Biochemist: What is the target, and where is its site?

Structural biologist: It is a thioredoxin family protein from unclassified Verrucomicrobiae, possibly just one domain. The site spans two helical stretches and nearby loops, mixing nonpolar and basic side chains. All structures and binding outcomes here are computed, not measured.

Biochemist: The target sequence is MKSLFLRTFSLLLAIGAYASLHAKDEDIDWLEPGDAFPSFEAKDQHEQDFPMPEDTQFVFVTFDMGTGKRANAFFAEKGADWLPEKNAVFLSNIYGMPGIARTFAMPKMRRYPHRIMLADEKGLLDNYPNEKGKVTVFALNADGKISKIAFWDPKAGEPPLLK

The starting design, an 84-residue minibinder, is SELLASMSPKDRKLWDRFKPLYEQYKAKYGDDIDWFALIDEFIEQNKDDPNLKADNWRKPMGEESGMTQEELKEDLLEMIAQAE

Predicted starting complex, target first:
């Protein structure tokens, strides 16, 4: 499935008309506004524990190497302090990364000035809304619940939701 | 090189297998390498290696990576240069 967000977005737009028609395709309980943002144990690119900070207001999530590369370029240009100054976390899903790709991508991740939370477990992020080629952006309330979900192309400009 | 020094023993084995395949592609195609084809051939040649995590080899590099040819070329040439 190339874009799980596109299917989820279509369902949300057509809730009144097609909610029952999509029952077969909706085995996935997609994250939605109002849901608590999931917690899990994660490490950063330096193999140091990186639990999500309690005051996190934004989570940037990438699901493929190309989107991750473009997001990393944006965050690296901003510098090491930009993400924590925004109370933001960058979560990169690297589970599907082939072994040879890891030999060049992992050392490169360690050279970026910013910290990256790594997801490297099968299925861990499968219920995260996503759009091909874009970063998923979650805004969180003070209680850790999702308030908004948006999609961002790092090549097109500044991320949404942060102002 | 600094890249080779930072590699695990398993990553160095991957590199030792990858470099000859890259040299074959370079000799055959020169500047017209299909970088997705190169990586996907390497993945296929190594799909049964337990050190490469079988699940990580289920997705061909070019189909779901979201990379462009130029982005992949850039990263691979950087790795090659740093590994000498």
């Amino acid at each position: 499935m190339k874009s799980l967000f596109l299917r989820t977005f279509s369902l949300l737009l057509a809730i009144g008309a097609y909610a029952s028609l999509h029952a077969k395709d909706e085995d996935i309980d997609w994250l939605e506004p109002g849901d608590a943002f999931p917690s899990f144990e994660a490490k950063d690119q330096h193999e140091q524990d990186f639990p999500m900070p309690e005051d996190t207001q934004f989570v940037f999530v990438t699901f493929d190497m190309g989107t991750g590369k473009r997001a990393n370029a944006f965050f690296a240009e901003k510098g090491a302090d930009w993400l924590p100054e925004k109370n933001a976390v960058f979560l990169s899903n690297i589970y599907g990364m082939p072994g040879i790709a890891r030999t060049f991508a992992m050392p490169k991740m360690r050279r970026y000035p910013h910290r990256i939370m790594l997801a490297d477990e099968k299925g861990l992020l499968d219920n995260y809304p996503n759009e091909k080629g874009k970063v998923t952006v979650f805004a969180l309330n003070a209680d850790g619940k999702i308030s908004k979900i948006a999609f961002w192309d790092p090549k097109a400009g500044e991320p949404p939701l942060l102002k | 090189s600094e890249l080779l020094a930072s590699m695990s023993p398993k990553d160095r084995k991957l590199w030792d297998r990858f470099k000859p395949l890259y040299e074959q592609y370079k000799a055959k195609y020169g500047d017209d390498i299909d970088w997705f084809a190169l990586i996907d051939e390497f993945i296929e040649q190594n799909k049964d290696d337990p050190n490469l995590k079988a699940d990580n080899w289920r997705k061909p590099m070019g189909e779901e990576s979201g990379m462009t040819q130029e982005e992949l070329k850039e990263d691979l040439l950087e790795m090659i240069a740093q590994a000498e």

Each variant is compared with the best design so far, the parent sequence. What does M67Q+L72M do to the binder?

Structural biologist: It underperforms badly in silico. The binder's loop residue M67 rests against target M65, G66 and K69, while L72 grazes target F104. The variant cannot be placed reliably, so the cause is unclear.

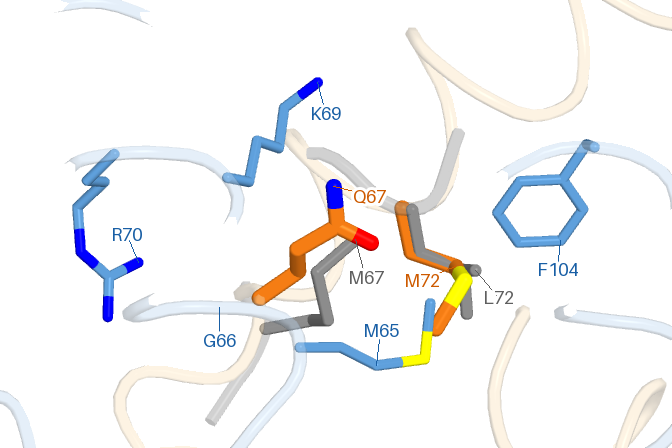
M67Q+L72M overlaid on the parent's pose near target M65, G66, K69, R70 and F104, with old side chains gray, new ones orange and target residues blue. Only one of the repeated predictions is pictured each time, with dashes for its possible hydrogen bonds; only those that persist from model to model count as bonds in the text.

Biochemist: What about I43D+M79K?

Structural biologist: Predicted affinity is far lower. In binder helix 5, M79 contacts target T103 and F104, but lysine keeps only F104. Position 43 skims target P98 either way. Both replacements bring charge to a largely nonpolar patch, which is probably costly.

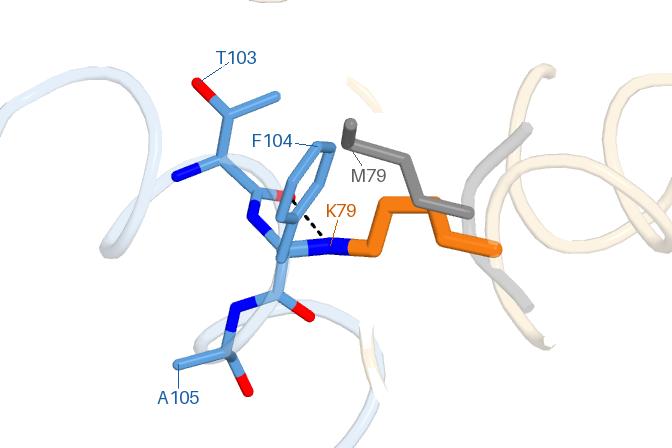
M79K beside target T103, F104 and A105.

Biochemist: And D11Y+E74Y?

Structural biologist: This scores far below the parent sequence. Binder D11, in helix 2, lies against target T103, and E74, in helix 5, forms a salt bridge with target K69. Tyrosine cannot supply that charge, but without a dependable pose neither replacement can be singled out.

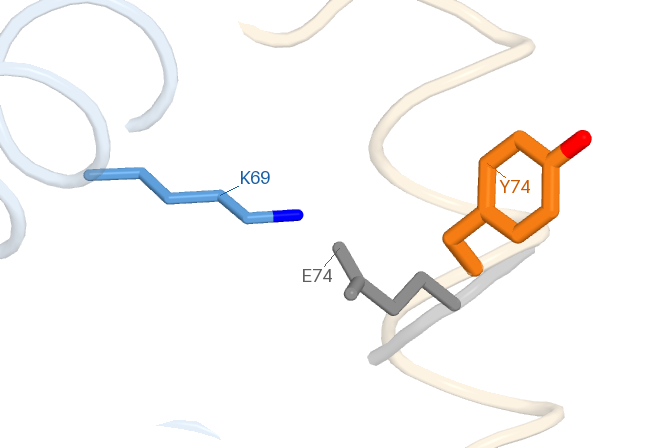
E74Y beside target K69.

Biochemist: How does L3E+L76A fare?

Structural biologist: It underperforms by a wide margin in silico. Binder L3, in helix 1, touches target P107, whereas glutamate finds no lasting partner. Position 76 still meets target F104, but with a smaller side chain. Reduced nonpolar packing may outweigh a new salt bridge from binder D55 to target K122.

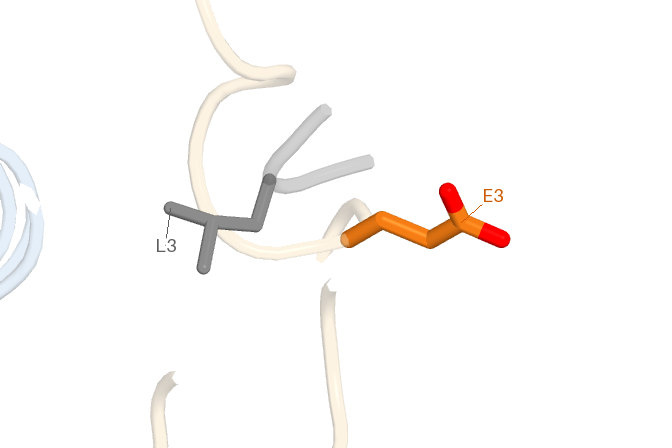
L3E, with the old binder overlaid on the new pose and no target residue close enough to draw.

Biochemist: What happens with E64D+M67Y?

Structural biologist: Predicted affinity is higher, and this becomes the parent sequence. The binder's loop residue 64 has little contact as glutamate, but as aspartate it forms a salt bridge with target K132. Y67 keeps target M65 and G66 while releasing K69. The pose also shifts, bringing binder L3 to target T103, M7 to I100 and D11 to G99, so the benefit may have several sources.

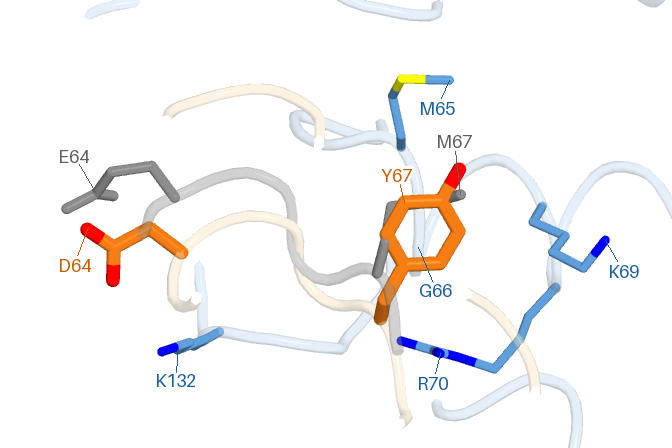
E64D+M67Y near target M65, G66, K69, R70 and K132.

Biochemist: And P60W+Y67L?

Structural biologist: It outperforms the parent sequence in silico, and both replacements are carried forward. In binder helix 4, P60 meets only target A101. Tryptophan spreads across target D64, M65, N93, I94 and G96 through P98, and binder N56 gains a hydrogen bond to the target's G96 backbone. L67 retains the tyrosine's partners. The broad ring is the likelier contributor, though it isn't tested alone.

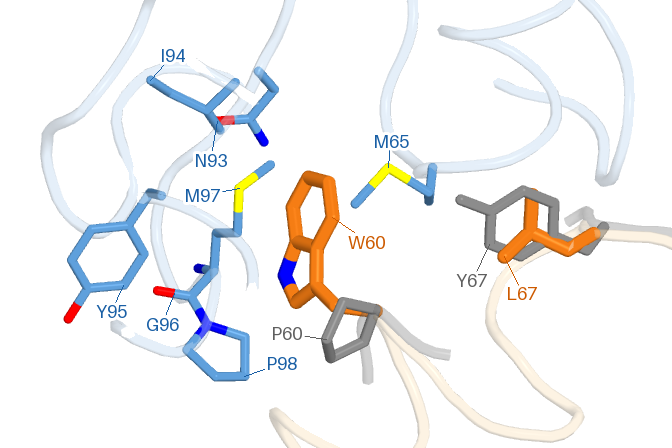
P60W+Y67L near target M65 and N93 through P98.

Biochemist: What does S65G+E71D do?

Structural biologist: It scores below the parent sequence. The binder's loop residue S65 makes backbone hydrogen bonds with target M65 and G66, and glycine keeps only the latter. Binder E71, in helix 5, leans on target K69 and pairs with R70, but aspartate hardly reaches either. A looser loop and a shorter acid could each contribute.

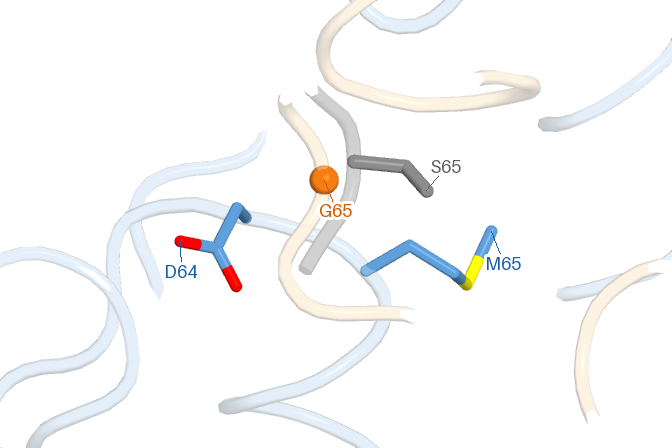
S65G beside target D64 and M65.

Biochemist: What about P20A+W60Y?

Structural biologist: Predicted affinity is essentially unchanged, so the parent sequence stays. Binder position 20 makes no consistent contact in either form. Y60 covers much of the tryptophan's footprint and hydrogen-bonds to the backbone of target N93 and Y95, suggesting that either aromatic suits this surface.

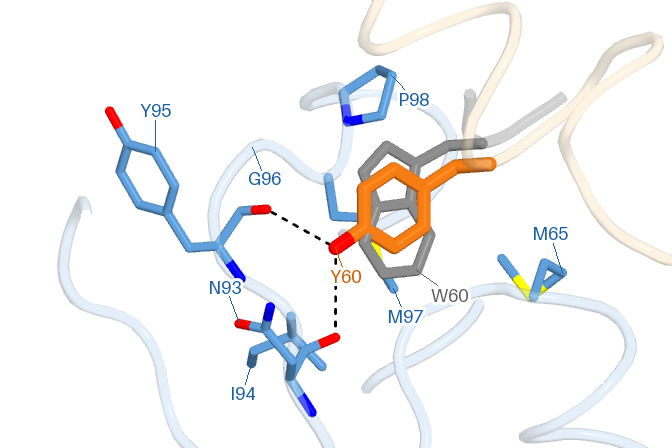
W60Y beside target M65 and N93 through P98.

Biochemist: And L3Y+D11L?

Structural biologist: It scores about level with the parent sequence and isn't kept. Binder position 3 extends its reach from target T103 to F104 and P107, while position 11 keeps target G99 but loses I100. Binder helix 5 also gives up contacts with that nonpolar patch, so gains and losses may cancel.

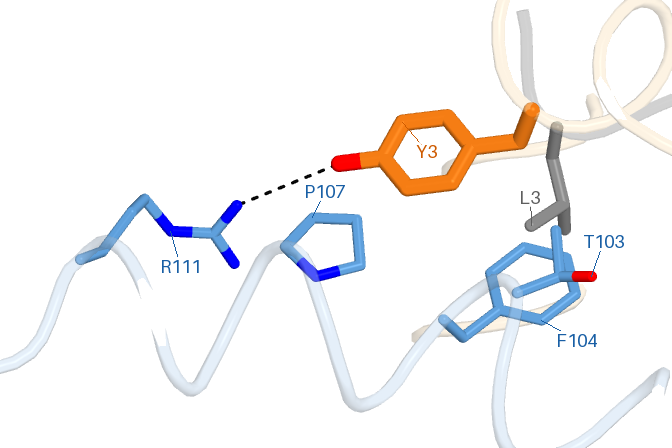
L3Y beside target T103, F104, P107 and R111.

Biochemist: How does M7Q+E71K fare?

Structural biologist: Predicted affinity is much lower. The binder's loop residue M7 only brushes target I100, while E71 pairs with target R70. Lysine there would face the positive charges of target K69 and R70. Repulsion is plausible, but no trustworthy pose emerges to support it.

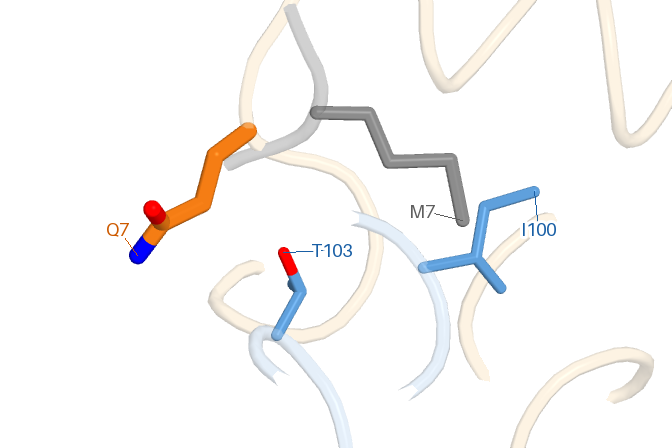
M7Q overlaid on the parent's pose near target I100 and T103.

Biochemist: What happens with L67I+E78K?

Structural biologist: It performs much like the parent sequence in silico, and neither replacement is adopted. Isoleucine at binder position 67 keeps target M65 and trades G66 for K69. In helix 5, lysine loses E78's contact with target F104 and its salt bridge to K108, so that pairing seems dispensable here.

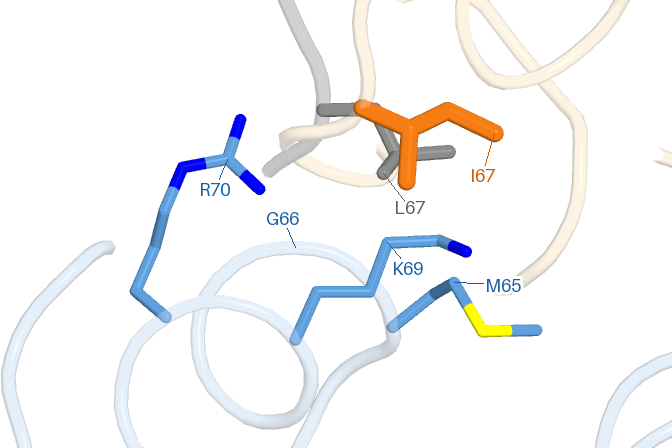
L67I beside target M65, G66, K69 and R70.

Biochemist: And D11V+L67V?

Structural biologist: It scores far below the parent sequence, where binder D11 meets target G99 and I100, and L67 meets target M65 and G66. Valine may be too short at 67 or, being beta-branched, unsettle helix 2 at 11. Its pose is too uncertain to tell.

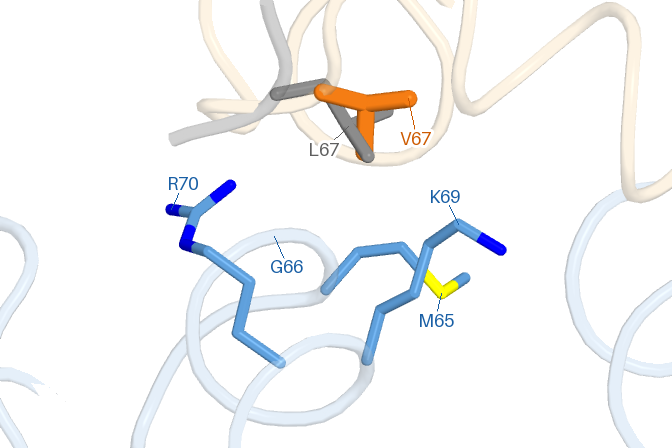
L67V beside target M65, G66, K69 and R70.

Biochemist: What does M7F+A54P do?

Structural biologist: This variant outperforms the parent sequence in silico and takes its place. Where binder M7 grazes target I100, phenylalanine settles against I100 and T103, plausibly burying more nonpolar surface. Position 54, in binder helix 4, has no regular contact before or after, though proline could influence local shape. Binder D75 loses a salt bridge to target K108.

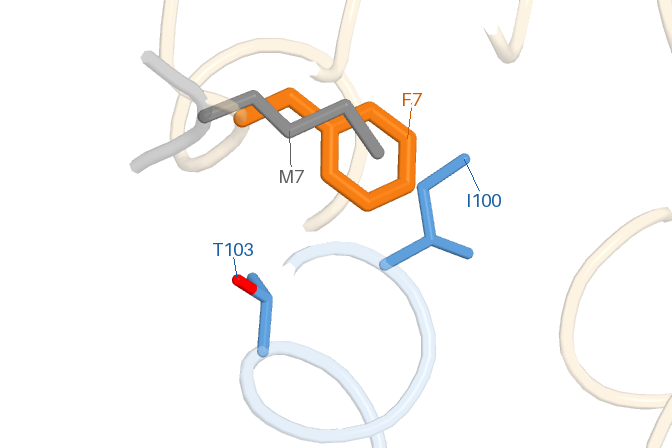
M7F beside target I100 and T103.

Biochemist: What about F7H+D11P?

Structural biologist: Predicted affinity is far lower. The binder's more polar H7 leaves target I100 and T103 and just skims R102. P11 loses target G99 and scarcely touches I100, and proline may distort helix 2. Binder L3 also comes off target T103.

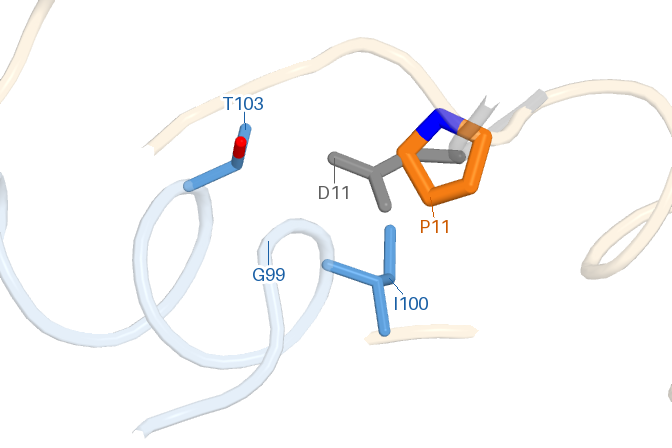
D11P beside target G99, I100 and T103.

Biochemist: And L14V+L67E?

Structural biologist: It underperforms heavily in silico. Binder position 14, in helix 2, moves from slight to firmer contact with target I100. E67 gains a salt bridge to target R70 but abandons M65 and G66. The pose shifts, and binder L3, F7 and D11 lose contacts, which the new pairing apparently cannot offset.

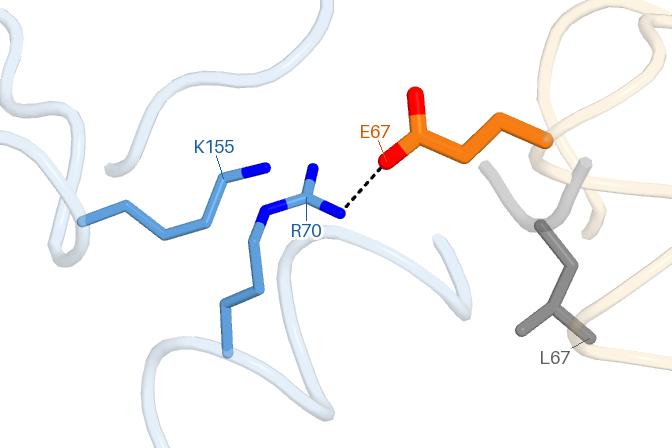
L67E near target R70 and K155, with the old binder overlaid on the new pose.

Biochemist: Which design is best overall?

Structural biologist: The one carrying M7F+A54P+P60W+E64D+M67L. It scores far above the start, with a confidently modelled interface.

Its sequence is SELLASFSPKDRKLWDRFKPLYEQYKAKYGDDIDWFALIDEFIEQNKDDPNLKPDNWRKWMGEDSGLTQEELKEDLLEMIAQAE

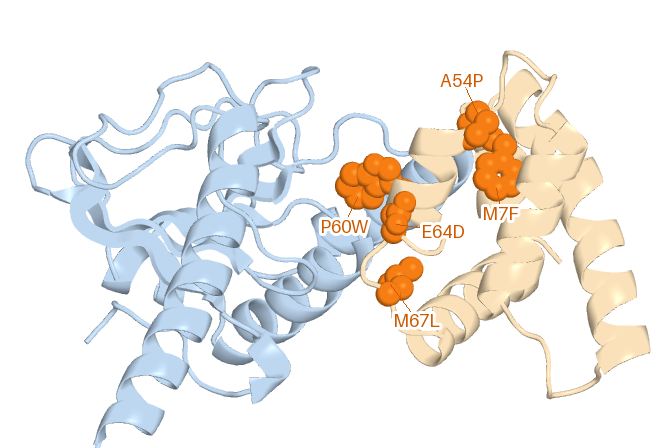
The final complex, with the target pale blue, the binder pale orange and side chains that differ from the start as orange spheres.

Biochemist: So what does this target want from a binder?

Structural biologist: The predictions favor an aromatic at binder position 60, covering target M65 and N93 through P98, and nonpolar side chains at 3, 7, 57 and 79 around target I100, T103 and F104. They also favor a sizeable hydrophobic residue at 67 against target M65, with S65 maintaining the loop's backbone hydrogen bonds. Binder acids E71 and D75 complement target R70 and K69, while the charge at 78 seems to matter less.

Because replacements come in pairs, the cautions are tentative: avoid charges at binder positions 3, 43 and 79, polar residues at 7, glutamine, glutamate or valine at 67, and a shortened or reversed charge at 71. At position 11, leucine appears tolerated, but tyrosine, valine and proline occur only in variants with much lower predicted affinity.